# Side-chain changes in a nanobody against a 5-oxoprolinase subunit B family protein

The target was a 5-oxoprolinase subunit B family protein from Pseudomonadota, possibly a single domain of it: ICIRDRGKTIEIPVDYGGEYATDLPALCDLSGLSDREVVRIHHEATYRVFALGSAPGFGYLHGLDPRIYMPRKTVPSLKIPKGCVTIGGMQTGVAMLTGPNGWNSIGFATLEMFDPTLPSPAMMAPGDTVRFLPARIEL

The starting nanobody was: QVQLQESGGGLVQAGGSLRLSCVASGRTDDLLGIVWFRQAPGKERKFVAAIVDGKPYYAESVKGRFTISRDNAKNTVHLQMNSLKPEDTAVYYCHSETIGGLDTYWGKGTQVTVSS

A model of the two together, with the target as the first chain:
């Protein structure tokens, strides 16, 4: 896979913790890290859009620190809201559809990442750089 | 298809050493890396160490005592565990995934028991 085509840099404000971080306690248990450390590690990394998923605008983001890898749930949550910032195995991403989802939610992003009224509807494209910016940390 | 096989567990006195191995076989080209987890009796699984793109990562509780390394020729990852403590007692699992987590693989685990 070639990532030599440098894309744009996308900065995504994230509310970490709070009501949408339903899987953060389990990630802390798995990693042996505090919630503050998990959040710091997640937002301080620089990510690359490896590929787009089937959901409109969803990007599989490469670059997750292995200390916060979290396997997908064997029994998916019945409803993960659109906007949840999630970890699925060794990758991270922002949920683009509300619904059943096996990824692990640690925060929430309100930024619209798919707008069909635009000439280029998806914000993310393969090769783009993504950084998460902590807008709020509620731990 | 990928299979992961751990070996090297056993009983050791506190302060001792063990060397765990994880051998990956099958179609290993798409794996993102090898991660070690451990699970003590009655407790949740915990991250121990990982090697991804040749770079090692460690849980704080094992940093300085454990060393992870990869032998690419033998498709094997080793976890050298020195200065073992009773709290290191657990079943140790190696784990990997393909890109996107579509295929996930776990070894059967190897028991490590550290006596006082």
């Amino acid at each position: 896979i070639c990532i030599r085509d440098r894309g744009k840099t996308i900065e995504i404000p994230v509310d970490y913790g709070g009501e949408y971080a339903t899987d953060l306690p389990a990630l802390c248990d798995l990693s042996g890290l505090s919630d503050r450390e998990v959040v710091r590690i997640h937002h301080e990394a620089t990510y690359r859009v490896f590929a787009l998923g089937s959901a409109p605008g969803f990007g599989y983001l490469h670059g997750l620190d292995p200390r916060i890898y979290m396997p997908r749930k064997t029994v998916p949550s019945l409803k993960i809201p659109k906007g949840c910032v999630t970890i699925g195995g060794m990758q991270t991403g922002v949920a683009m559809l509300t619904g059943p989802n096996g990824w692990n939610s640690i925060g929430f992003a309100t930024l619209e990442m798919f707008d069909p009224t635009l000439p280029s509807p998806a914000m993310m494209a393969p090769g783009d750089t993504v950084r998460f910016l902590p807008a709020r940390i509620e731990l | 298809q990928v299979q992961l096989q751990e070996s090297g567990g056993g009983l050791v006195q506190a302060g001792g050493s063990l060397r765990l191995s994880c051998v990956a076989s099958g179609r290993t080209d798409d794996l993102l890396g090898i991660v070690w987890f451990r699970q003590a009796p009655g407790k949740e699984r915990k991250f121990v160490a990982a090697i991804v793109d040749g770079k090692p990562y460690y849980a704080e509780s094992v940093k300085g005592r454990f060393t992870i390394s990869r032998d690419n020729a033998k498709n094997t990852v080793h976890l050298q565990m020195n200065s073992l403590k009773p709290e290191d007692t657990a079943v140790y699992y190696c784990h990997s995934e393909t890109i996107g987590g579509l295929d996930t693989y776990w070894g059967k685990g190897t028991q490590v028991t550290v006596s006082s």

Both chains are numbered sequentially, without an antibody numbering scheme. Binding was never measured; all structures and outcomes here are computed predictions.

The site comprised the target's helical D29–S31, strand residues F50 and H62, and loops spanning L64–R72 and G89–M90. The binder's framework initially met target D29, L30, P66, R67 and P71. CDR1 packed on target Y69 and M90, CDR2 on D65, P66 and Y69, and CDR3 on F50.

## L102→D and D103→Y

With L102→D and D103→Y in CDR3, the predicted hold on the target loosened. Position 102 only grazed target R72 as either residue, and 103 had no steady contact, so the contacts did not explain the loss.

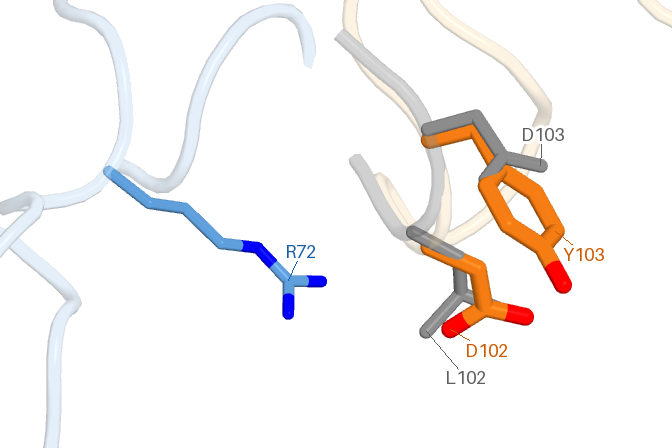
L102→D and D103→Y near target R72, with old side chains gray, new ones orange and target residues blue. Only one of the repeated predictions is pictured each time, with dashes for its possible hydrogen bonds; the discussion ignores those that don't recur across predictions.

## Y57→M and L102→Q

Judged against the starting design, Y57→M with L102→Q greatly diminished predicted binding. No reliable pose emerged. Y57 in CDR2 had packed on target D65 and P66, and flexible methionine may have replaced its flat ring poorly, although the paired change prevented firm attribution.

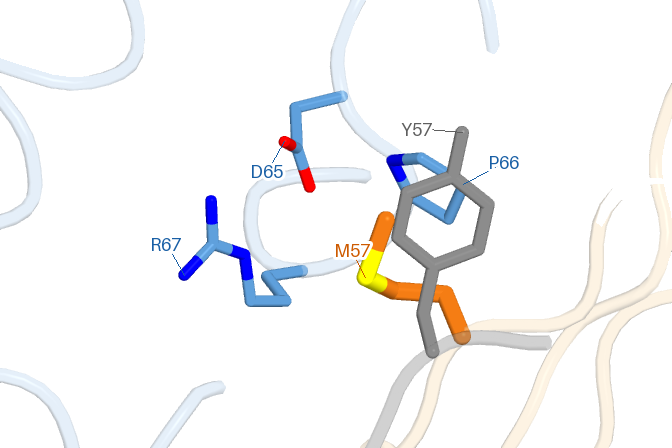
Y57→M with target D65, P66 and R67.

## A50→M

The A50→M variant was predicted to bind far worse. This CDR2 alanine had lightly touched target P66, and the variant could not be placed with confidence. There was probably too little room for a long side chain.

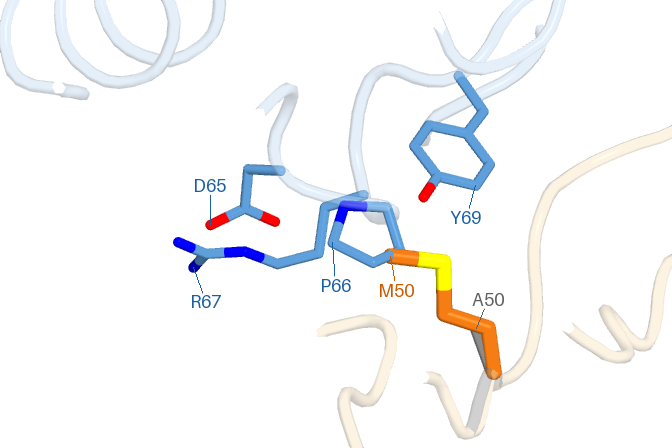
A50→M, laid onto the earlier design's pose, with target D65, P66, R67 and Y69.

## G33→S and L102→G

With G33→S in CDR1 and L102→G, the binder was expected to bind less tightly. The two positions still only brushed target M90 and R72, respectively. Binder V35 gained packing on M90 and A50 on target P66, leaving the decline unexplained.

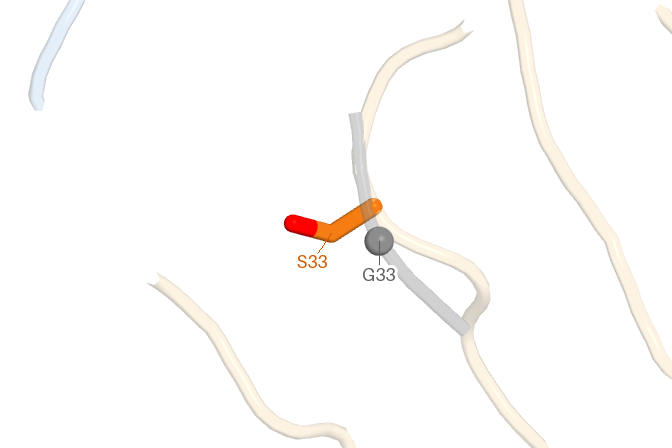
G33→S, with no target residue close enough to be drawn.

## G33→W and V35→Y

The variant with G33→W and V35→Y was dropped, its predicted binding being far weaker. Binder G33 had skimmed target M90 and V35 had packed on Y69, but now no dependable pose was found. One or both rings may have overcrowded this part of CDR1.

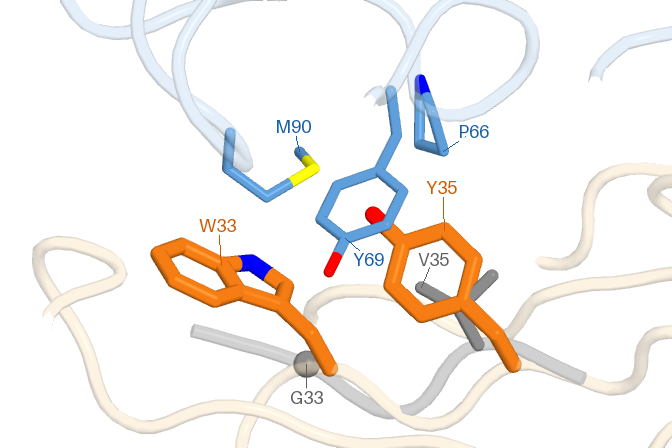
G33→W and V35→Y with target P66, Y69 and M90.

## E97→Y

With E97→Y in CDR3, the modelled grip weakened. Glutamate had lightly touched target P71, R72 and G88–M90. Tyrosine packed on M90 while binder L32 lost its packing there, suggesting that the ring merely displaced an existing contact.

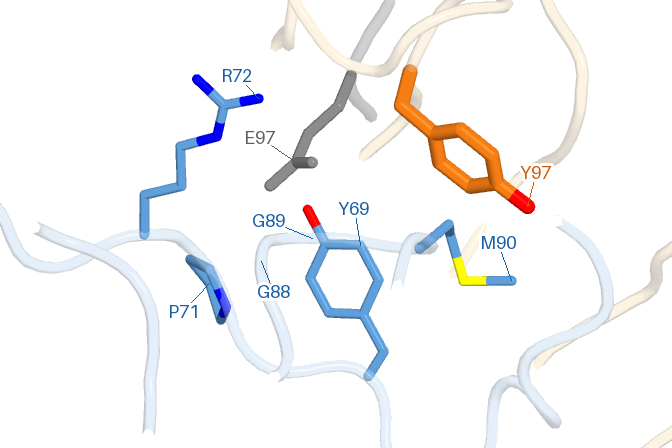
E97→Y with target Y69, P71, R72 and G88–M90.

## Y58→F and I99→Y

Compared with the starting design, Y58→F with I99→Y left predicted binding about the same. Position 58 in CDR2 remained marginal to target R67. In CDR3, Y99 kept isoleucine's packing on target F50 and added H62, without evident benefit. Neither change was kept.

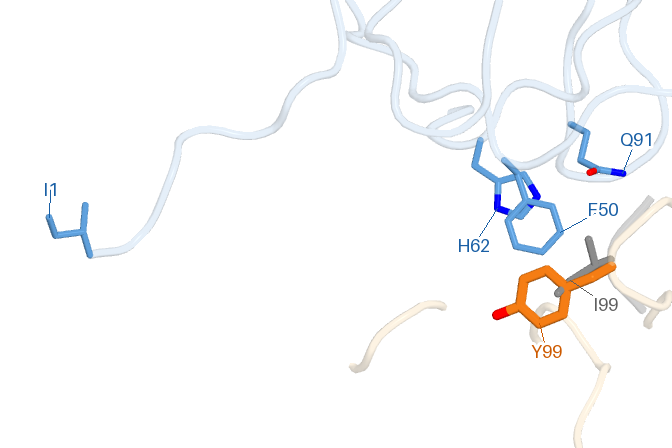
I99→Y with target I1, F50, H62 and Q91.

## G100→S

The G100→S variant was predicted to bind better and became the best design so far. Glycine had made a backbone hydrogen bond to target Q91, whereas serine only brushed R72 and Q91. These contacts did not explain the gain, though serine may have restrained the CDR3 backbone.

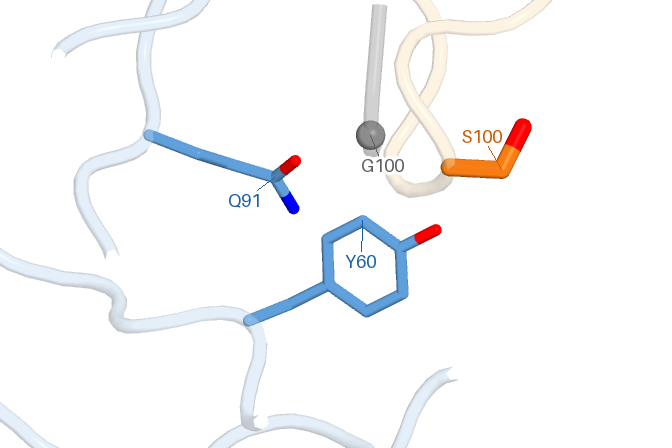
G100→S with target Y60 and Q91.

## Y57→V and S100→L

With Y57→V and S100→L, binding was expected to be less tight than in the best design so far. V57 kept target P66 but lost D65, while L100 gained packing on Y60 and a backbone hydrogen bond to R72. Binder F37 and H95 lost their contacts with target Y69, including H95's hydrogen bond. The losses apparently outweighed the gains.

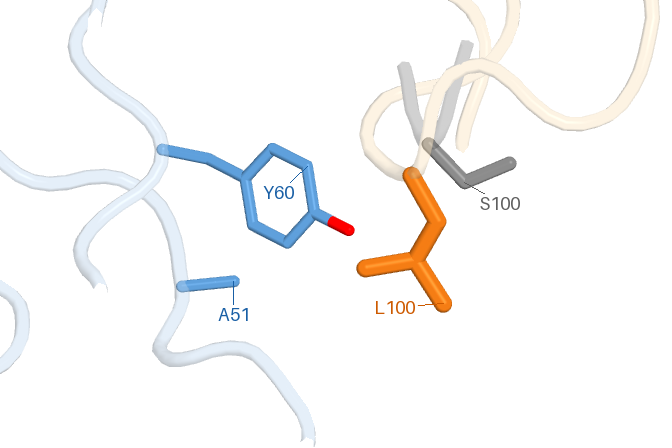
S100→L with target A51 and Y60.

## P56→G and L102→A

The variant with P56→G and L102→A was kept as the best design so far, with stronger predicted binding. Neither position steadily contacted the target before or after. Any benefit was presumably indirect, perhaps through a freer CDR2 backbone, and could not be assigned to either change.

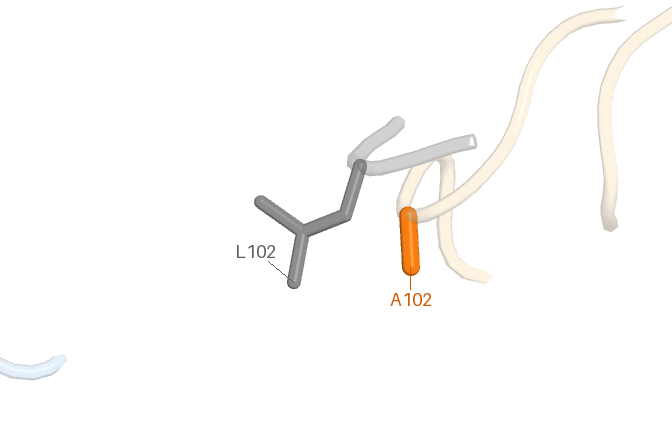
L102→A, with no target residue within drawing range.

## V35→Q

With V35→Q, the predicted hold loosened sharply. Valine had packed on target Y69, whereas glutamine packed on M90. Binder E97 lost its hydrogen bond to Y69, and binder K63 came near the like-charged target R67. The longer, polar side chain probably disturbed the fit around Y69.

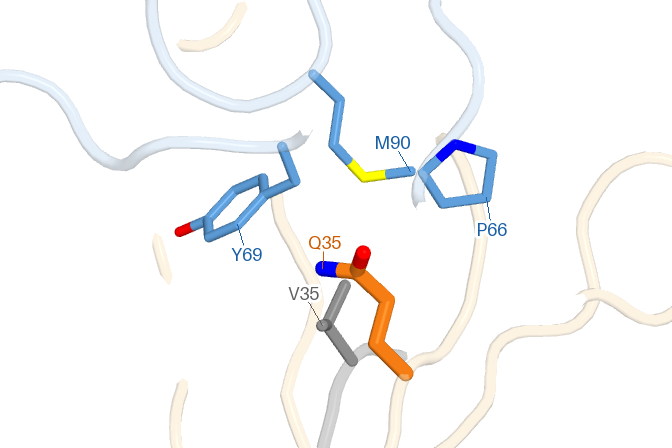
V35→Q with target P66, Y69 and M90.

## Y57→S and Y58→H

Judged against the best design so far, Y57→S with Y58→H greatly reduced predicted binding. S57 retained target P66 but not D65, and position 58 still only grazed R67. Binder E97 lost its hydrogen bond to target Y69, and the backbone bond of I99 moved from target H62 to Q91. Removing the ring at 57 may have shifted the whole interface.

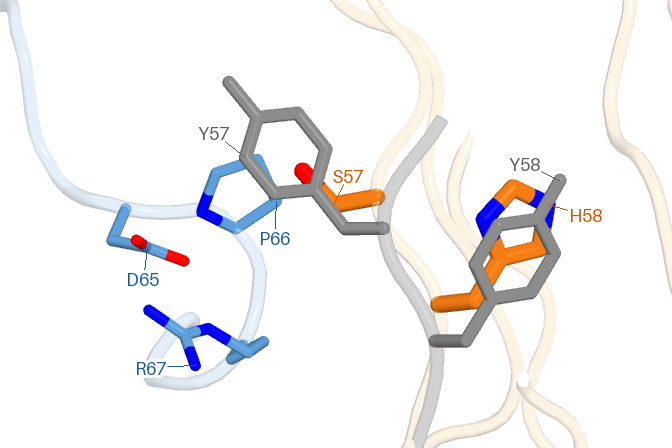
Y57→S and Y58→H with target D65, P66 and R67.

## Y57→R

The Y57→R variant bound far worse in the prediction and had no trustworthy pose. Arginine might in principle pair with target D65, but target R67 was also nearby. This isolated change suggested that tyrosine's packing on D65 and P66 mattered more than an opposite charge.

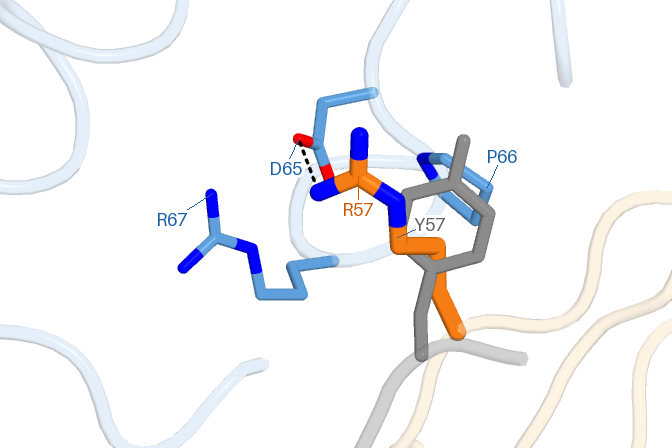
Y57→R with target D65, P66 and R67.

## Y57→K and I99→Y

With Y57→K and I99→Y, the binder was expected to bind much less tightly. K57 kept only target P66, while Y99 stayed on F50 but switched its backbone bond from H62 to Q91. Binder F37 lost target L30 and Y69, and F47 lost its backbone bond with L30. Because I99→Y had been tolerated in an earlier pair, lysine was the likelier cause.

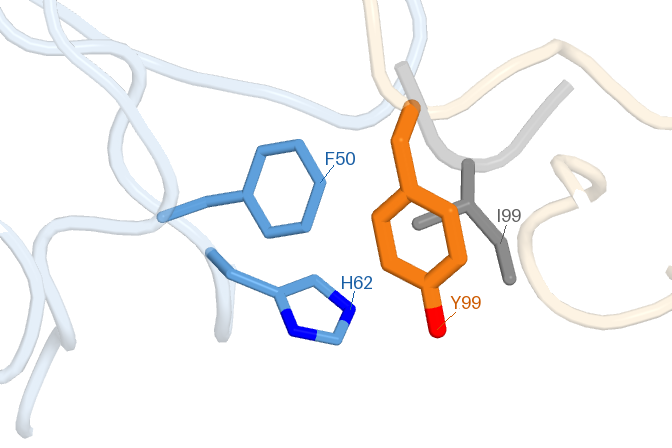
I99→Y with target F50 and H62.

## L32→W and G101→Q

The variant with L32→W and G101→Q was retained as the best design so far, with improved predicted binding. In CDR1, leucine had packed only on target M90, whereas tryptophan spanned P66, Y69 and M90. Binder Y57 also gained packing on target R67. Backbone hydrogen bonds from binder 99, 100 and 101 to target H62, Q91 and R72 were lost, and Q101 had no steady contact. The broad indole plausibly outweighed these losses, but was not tested alone.

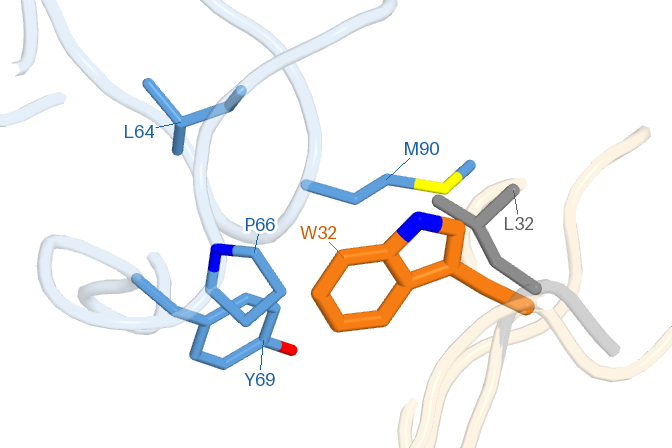
L32→W with target L64, P66, Y69 and M90.

## A50→F and E97→G

With A50→F and E97→G, the computed hold weakened severely. No credible pose remained. Binder E97 had by now been hydrogen-bonding to target Y69 and the M90 backbone, and packing on Y69, G89 and M90. Glycine removed that side chain while phenylalanine added bulk near target P66, and either could have been responsible.

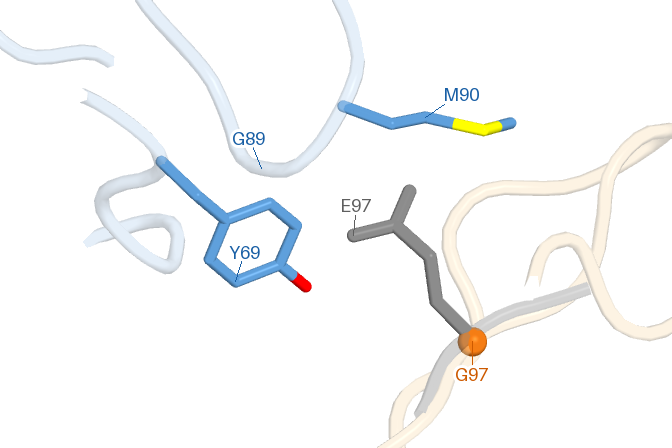
E97→G, laid onto the earlier design's pose, with target Y69, G89 and M90.

## T98→S and I99→P

Relative to the best design so far, T98→S with I99→P diminished predicted binding. Position 98 lost its slight contact with target M90, and P99 kept F50 but exchanged M90 for H62. Binder Y57 also lost target R67. Reduced coverage of M90 or proline's backbone constraint may have contributed.

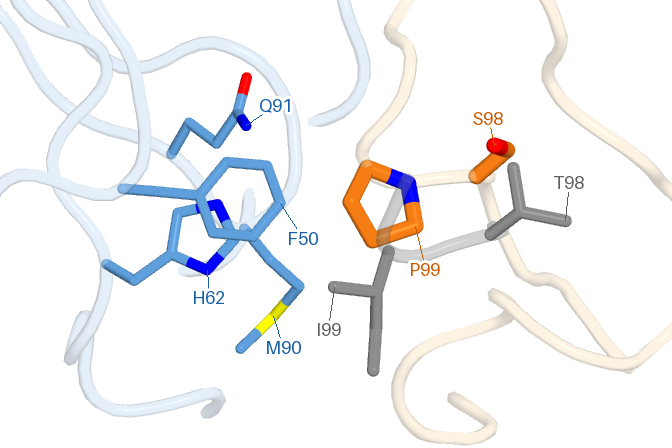
T98→S and I99→P with target F50, H62, M90 and Q91.

## The final design

The best design overall carried L32→W, P56→G, G100→S, G101→Q and L102→A. It had a confidently modelled interface and was predicted to bind far better than the start.

Its sequence was: QVQLQESGGGLVQAGGSLRLSCVASGRTDDLWGIVWFRQAPGKERKFVAAIVDGKGYYAESVKGRFTISRDNAKNTVHLQMNSLKPEDTAVYYCHSETISQADTYWGKGTQVTVSS

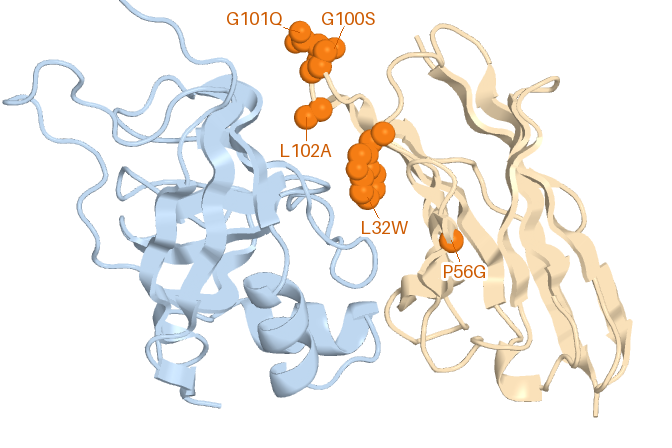
The final complex, with the target pale blue, the binder pale orange and side chains that differ from the start as orange spheres.

## What the predictions favor at this site

The predictions favored aromatic packing around target P66, Y69 and M90, with binder W32 spanning all three and Y57 covering D65–R67. Binder H95 and E97 supplied hydrogen bonds to Y69, with E97 also bonding to the M90 backbone. Hydrophobic I99 covered target F50 and M90, although tyrosine was tolerated there in one variant.

The unchanged framework completed the interface. Binder F37, R45, K46 and F47 gathered around target D29 and L30, while F37 and W106 packed on P71.

Elsewhere, the predictions favored small side chains: alanine at binder 50, valine at 35 and serine at 100. They argued against bulk at 50, larger or polar residues at 35, and replacing Y57 or E97, though much of this evidence came from paired changes. Added contacts did not reliably help, especially when those around target Y69 were lost in exchange.